# A minibinder against a PadR family regulator

The target is a PadR family transcriptional regulator from Burkholderia, or possibly one domain of it: MKRNPSLLLGILIALEDSPYEELATIDLKETLKETSESDYTMSEVLHHIHLLGDRGLVDSSSNRHRLTDAGHDHLEAARQKGRVSL

The starting design is a 92-residue minibinder: MSKKKSLKERHELTRAFEASLKEAVKKIPKKFKSAKEAMDALKKAMDSKILKEIYQVYSKEDVEETIKWILESMASSNEKARSIVALFRAAQ

The predicted pose of the binder on its target:
Amino acid sequence: MKRNPSLLLGILIALEDSPYEELATIDLKETLKETSESDYTMSEVLHHIHLLGDRGLVDSSSNRHRLTDAGHDHLEAARQKGRVSL
Amino acid sequence: MSKKKSLKERHELTRAFEASLKEAVKKIPKKFKSAKEAMDALKKAMDSKILKEIYQVYSKEDVEETIKWILESMASSNEKARSIVALFRAAQ
């Protein structure tokens, strides 16, 4: 499955904007649909969550995913550069 | 009245769904003949009200993928979950 930079960034933003410390995958998928108007598949969302986990930007336990401190730093750095790249 | 639930409502429903699934795993047999039989048994053992509510919010495909993912996260410490995950992987 090809890496989608918009989906990677969208997951980080959705976790940052949530009032909850963590979100289930299915709730993340629905949030992404609402904010990006893209209807990603569960497989796409899970794959990209795992990619973010490999980089230490997201921490997952069971079916729940939390933005790490490094994930927060990554978003702040991206905003300072005005870049979409992850 | 909207068809869509708020994030708060979805978050609470998803937490209840996960708890119901974990309880259902305790009630089901250790072995099944097929992935379909296992999925059907899990759904029957789950709280029927919670299952109805989750299907009002999410597609059948997304709910079933969520069940598979939760069972995968349980497989390291739960023999029944491990057995069912093996059936799901074999069916793919």

The site on the target includes helical residues T25, I26, D27, K29, E30, E34, M42 and L46, loop residues P19, Y20, A24, S62 and N63, and strand residue R64. The binder meets it mainly with helices 1 and 4. All structures and binding changes here come from computation, not from laboratory measurement. Each step edits the best design so far, called the reference, and is compared with it.

## The two contact helices

Binder W69, in helix 4, lies against target L46, H50 and N63 and hydrogen-bonds to N63 and the backbone of S62. What does W69→I do?

The variant is predicted to bind far more tightly and becomes the reference. I69 gives up the hydrogen bonds and H50, keeps L46 and N63, and gains target T25. A compact, branched side chain probably fits here better than a broad ring.

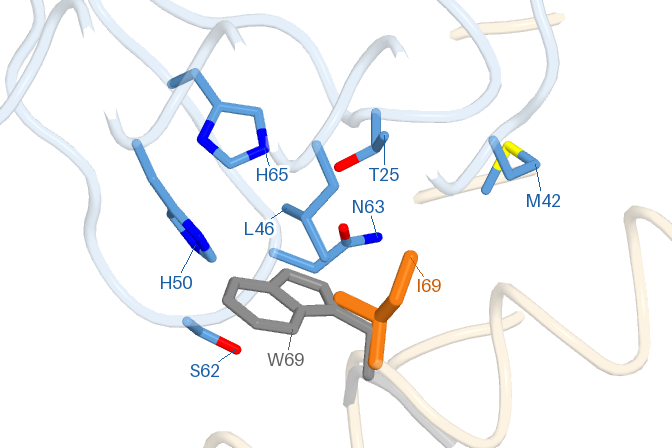
W69→I near target T25, L46, H50, S62 and N63, with the old side chain gray, the new one orange and target residues blue. In every panel, a dashed line is a polar contact in that particular model; the text counts only contacts that most of the models share.

Binder R10, in helix 1, rests on target E30 and forms a salt bridge with E34. How does R10→E fare?

It is expected to hurt badly, so R10 stays. E10 only grazes target D27, and binder D62 now sits close to the like charge of target E30. Replacing a salt bridge with another acid beside this acidic patch likely turns attraction into repulsion.

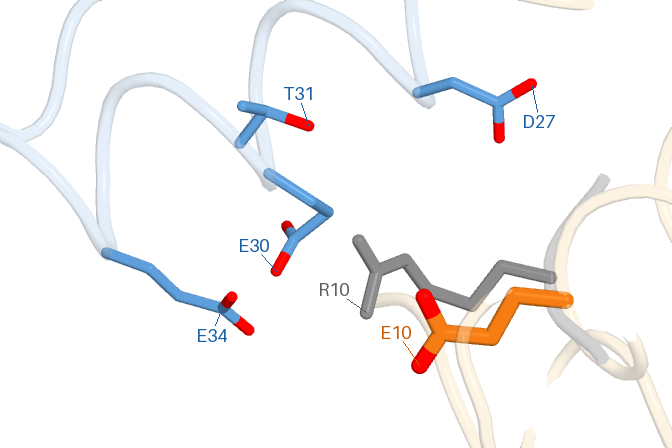
R10→E with target D27, E30, T31 and E34.

Binder V63, in helix 4, only brushes target I26. What follows from V63→M?

Predicted binding is far weaker, and valine is kept. The variant has no reliable modelled placement on the target, so its contacts cannot be read. The position may have little room for a longer side chain.

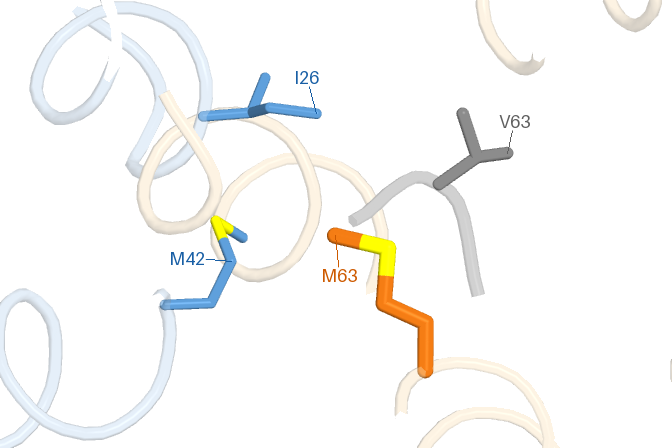
V63→M laid onto the earlier design's pose, beside target I26 and M42.

Binder K8 lies on target Y20, binder E18 hydrogen-bonds to target N63 and forms a salt bridge with R64, and binder I69 sits against target T25, L46 and N63. What happens with K8→Y, E18→D and I69→K together?

The combination is expected to hurt and is dropped. Y8 hardly reaches Y20, D18 keeps the salt bridge but not the hydrogen bond, and K69 loses T25. Binder I70 also leaves target N63. A charge beside nonpolar L46 could be costly, but no single edit can be blamed.

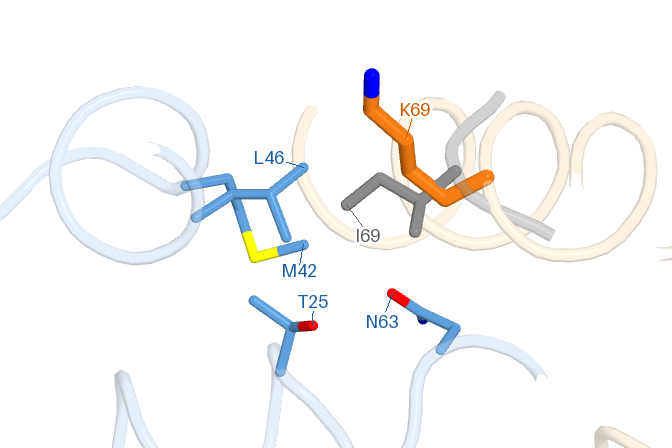
I69→K with target T25, M42, L46 and N63.

## Helix 4 and the surface around target N63

With binder I69 still against target T25, L46 and N63, what is the effect of I69→F alone?

This variant is predicted to bind more weakly, so isoleucine remains. F69 touches target M42 and L46 but loses T25 and N63. Only isoleucine, of the residues tried here, packs on T25, which suggests that shape matters as well as hydrophobicity.

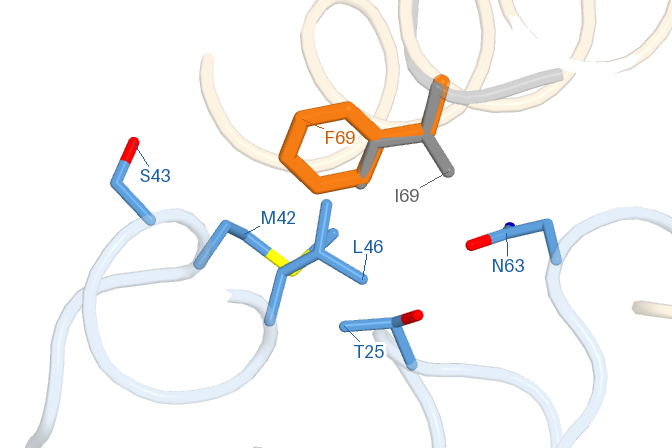
I69→F among target T25, M42, L46 and N63.

In the reference, binder S73 touches target S62 and hydrogen-bonds to it. Does S73→G help or hurt?

The edit is expected to help and enters the reference. G73 makes only slight contact with S62, so the contacts do not explain the gain. Removing the side chain may let the helix settle more comfortably against this target loop.

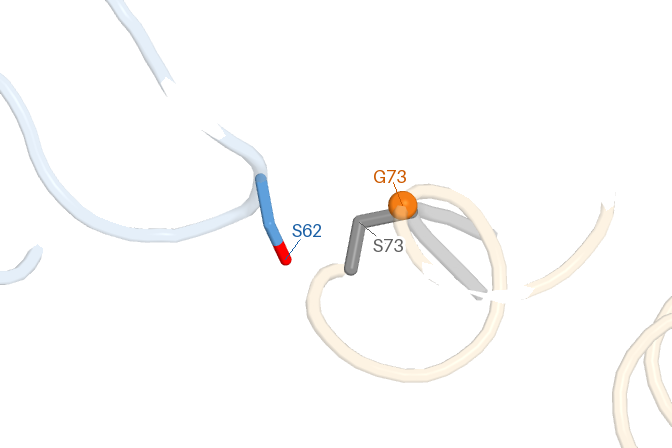
S73→G beside target S62.

Along helix 4, binder E65 rests on target M42, binder T66 lightly touches target I26, M42 and N63, and binder I70 lies on N63. What comes of E65→D, T66→E and I70→D together?

Tighter binding is predicted, and all three are carried forward. D65 stays on M42. E66 packs against I26 and M42 and hydrogen-bonds to N63 and the I26 backbone, while D70 also bonds to N63. The binder's G73 backbone gains a hydrogen bond to target S62, although binder Y58 loses its bond to target D27 and binder D62 leaves target I26. The new polar network plausibly outweighs those losses, but the credit belongs to the set.

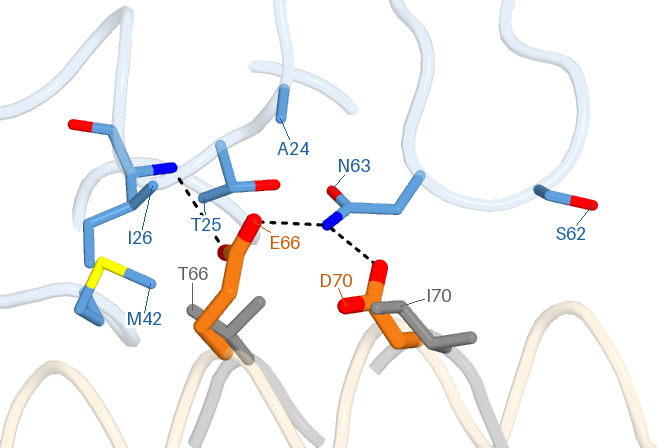
T66→E and I70→D with target T25, I26, M42, S62 and N63.

## Helix 1 and the surface around target I26

Binder R15 lies against target R64, although both are positive. How does R15→K compare?

It is expected to hurt, and arginine stays. K15 scarcely meets R64, and the binder's G73 backbone loses its bond to target S62, though binder T14 gains contact with target I26. Arginines can stack their flat guanidinium groups despite their charge, which may be what lysine cannot reproduce.

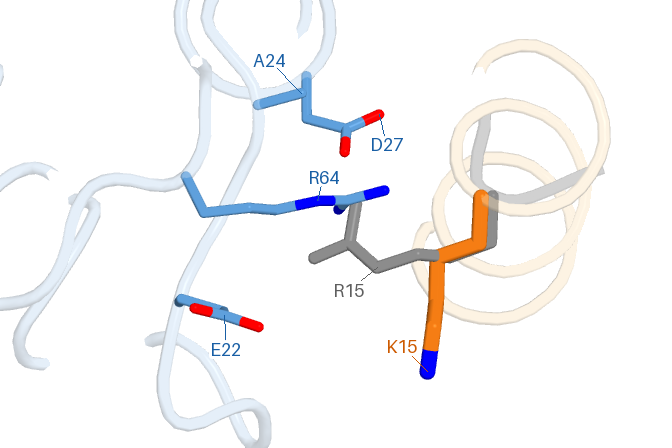
R15→K near target E22, A24, D27 and R64.

Binder V25, in helix 1, has no lasting contact with the target. What does V25→L do?

Predicted binding is about the same, and the reference stands. L25 is also out of contact, so this conservative swap probably leaves the interface alone.

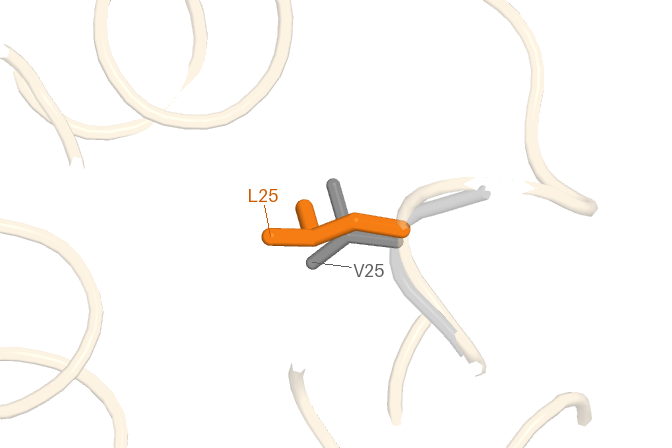
V25→L, with no target residue close enough to be drawn.

Binder E66 packs against target I26 and M42 and hydrogen-bonds to N63 and the I26 backbone. What follows from E66→K?

The variant is predicted to bind far more weakly and is set aside. K66 retains only the packing on I26. Binder I69 also loses target T25, and binder G73 its bond to target S62. Lysine cannot accept hydrogen bonds as a carboxylate does, and losing them probably unsettles the neighbouring part of helix 4.

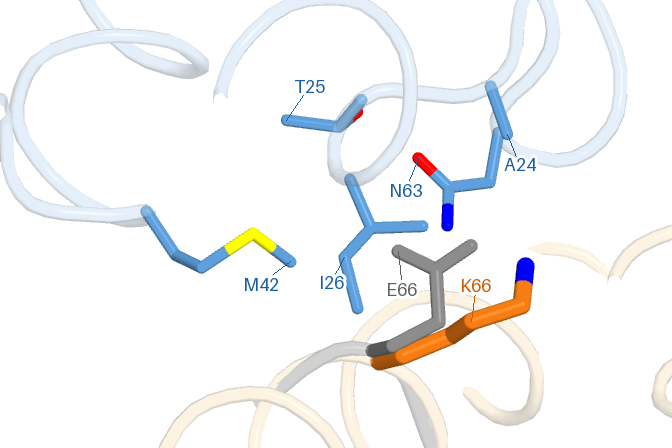
E66→K with target T25, I26, M42 and N63.

Binder L7, early in helix 1, lies on target P19 and Y20. How does L7→A fare?

Little change is expected, and leucine is kept. A7 makes no persistent target contact, so the packing that leucine supplies at this edge seems to contribute little.

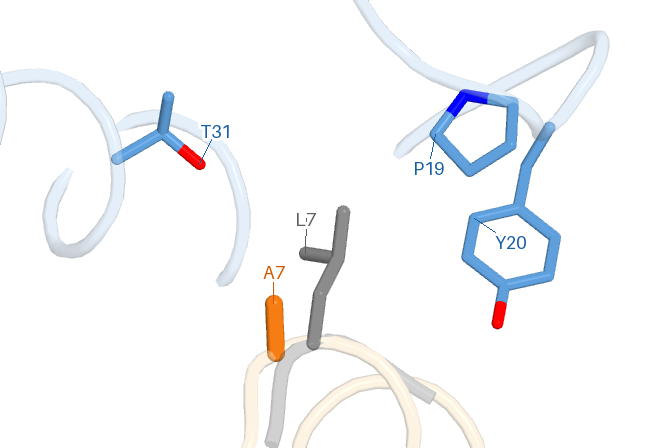
L7→A near target P19, Y20 and T31.

Binder T14 touches and hydrogen-bonds to target D27, binder R15 lies on target R64, and binder F32, in a loop, has no regular target contact. What happens with T14→S, R15→K and F32→Y?

Together they are expected to hurt, and none is retained. S14 keeps the hydrogen bond but not the packing, K15 only skims target E22 and R64, and Y32 stays out of contact. Binder G73 again loses its bond to target S62. Since R15→K is unfavourable alone, it could account for the result, leaving the other edits unresolved.

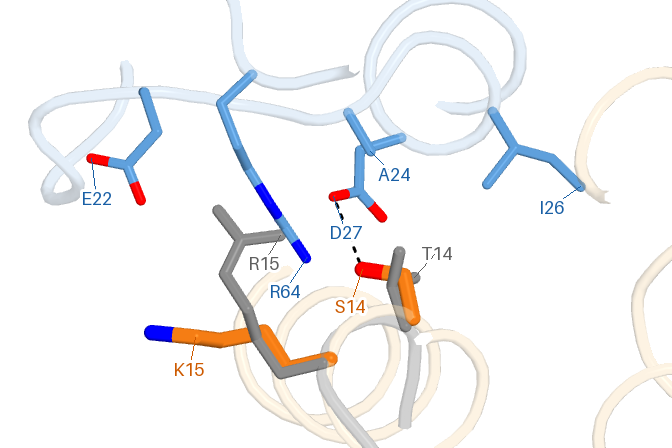
R15→K and T14→S with target E22, I26, D27 and R64.

Back in helix 4, binder V63 still just grazes target I26. What is the effect of V63→E?

Much weaker binding is predicted, so valine remains. As with methionine, no dependable bound arrangement emerges. Both a nonpolar and a charged replacement fare poorly, hinting that valine's size or shape matters, perhaps for the binder's own packing. Its slight target contact does not explain such sensitivity.

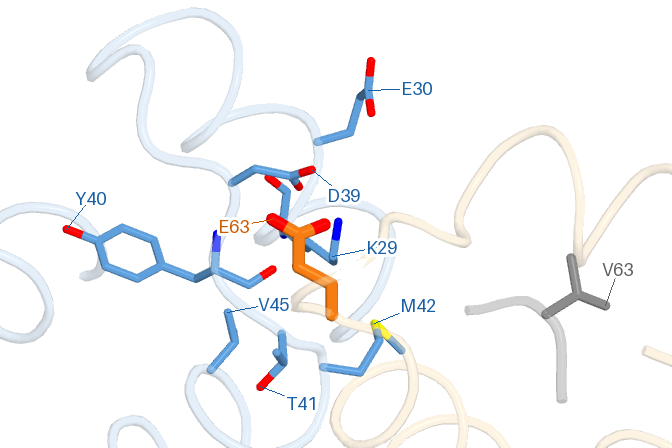
V63→E laid onto the earlier design's pose, near target K29, E30, M42 and V45.

Binder R10 meets target E30 and E34, binder T14 bonds to target D27, and binder E66 engages target I26, M42 and N63. What comes of R10→T, T14→R and E66→Y together?

The set is expected to hurt greatly and is discarded. Its position on the target is too uncertain to assign contacts. Removing both the R10 salt bridge and the E66 carboxylate is a plausible cause, given the earlier single edits, but the contribution of each change is unknown.

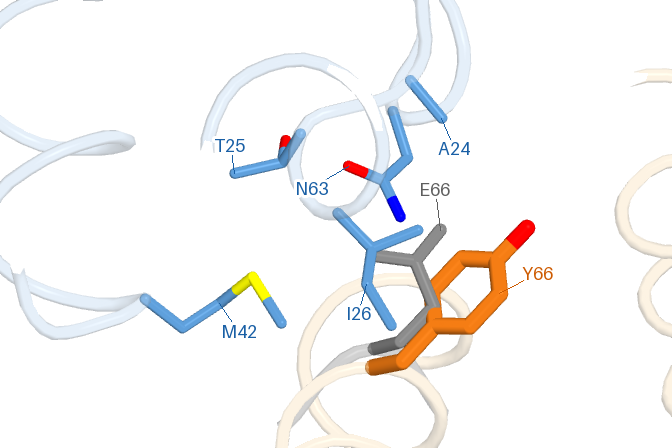
E66→Y with target T25, I26, M42 and N63.

## The interface rim and its surroundings

Binder K4, in the loop before helix 1, makes no sustained target contact. What does K4→H do?

The edit is expected to make little difference and is not adopted. H4 makes no sustained contact either, suggesting that this position contributes little to the interface.

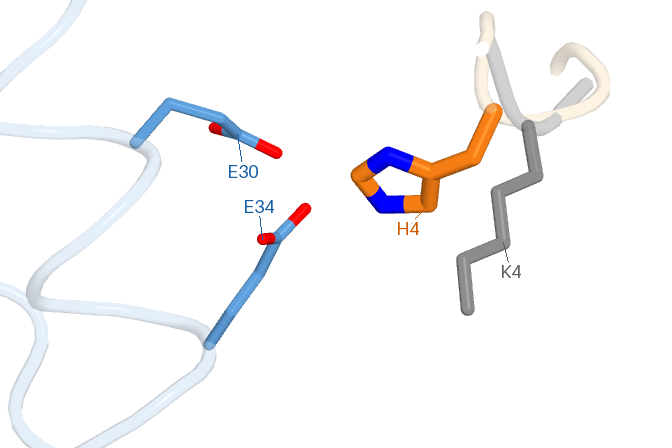
K4→H with target E30 and E34.

Binder K8 now only brushes target Y20. How does K8→E compare?

Predicted binding hardly moves, and K8 stays. E8 brushes Y20 in the same way. Charge probably matters little here because neither side chain has a close charged partner on the target.

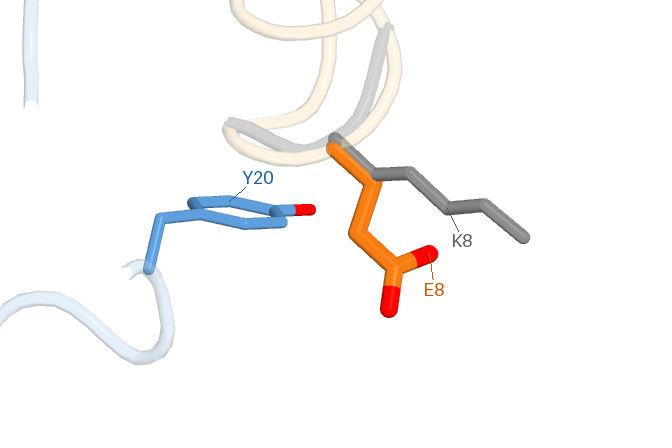
K8→E beside target Y20.

Binder R15 still lies against the positively charged R64 of the target. What follows from R15→F?

The variant is predicted to bind more weakly, leaving the reference unchanged. F15 still packs on R64 and removes the like-charge pairing, so the contacts alone do not explain the loss. Taken with the lysine result, this suggests that the spot suits arginine's combination of reach, flatness and polarity.

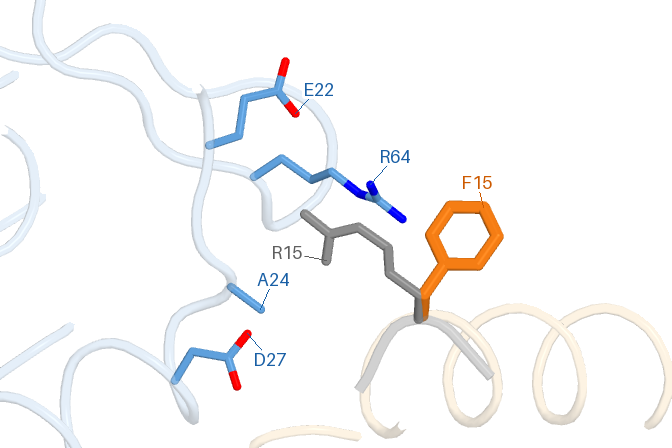
R15→F near target E22, A24, D27 and R64.

Binder V85, in helix 5, has no consistent contact with the target. What is the effect of V85→A?

It is expected neither to help nor to hurt appreciably, and valine is kept. A85 is likewise clear of the target, which probably explains the indifference.

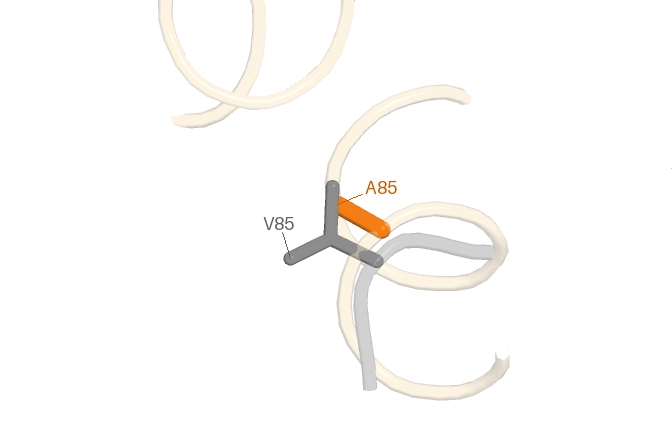
V85→A, with no target residue near enough to be drawn.

## What this target wants from a binder

The best design carries W69→I, S73→G, E65→D, T66→E and I70→D. It has a confidently modelled interface and is predicted to bind far more tightly than the starting design.

Its sequence is: MSKKKSLKERHELTRAFEASLKEAVKKIPKKFKSAKEAMDALKKAMDSKILKEIYQVYSKEDVEDEIKIDLEGMASSNEKARSIVALFRAAQ

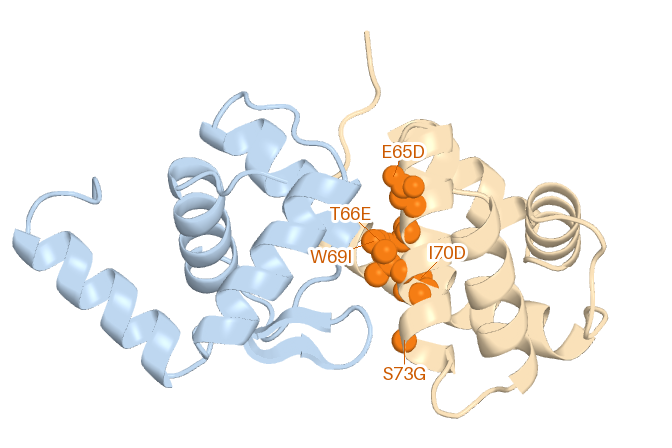
The whole final complex, with the target pale blue, the binder pale orange and the side chains that differ from the start as orange spheres.

On binder helix 4, the predictions favor a compact, branched hydrophobic residue at 69, against target T25, L46 and N63. They favor glutamate at 66, bonding to target N63 and the I26 backbone, along with valine at 63 and glycine at 73 beside target S62. Aspartates at binder positions 65 and 70 belong to the preferred combination, though their separate value is untested.

On binder helix 1, the predictions favor arginine at 10, facing target E30 and E34, and arginine at 15, against target R64. Binder T14, E18 and D62 supply polar contacts to target D27, R64 and K29 respectively, but none is tested alone. Binder positions 4, 7, 8, 25 and 85 tolerate the single edits tried.

The changes the predictions disfavor in the binder are charge reversal at 10 or 66, the longer methionine or glutamate at 63, aromatic rings at 69, and lysine or phenylalanine at 15.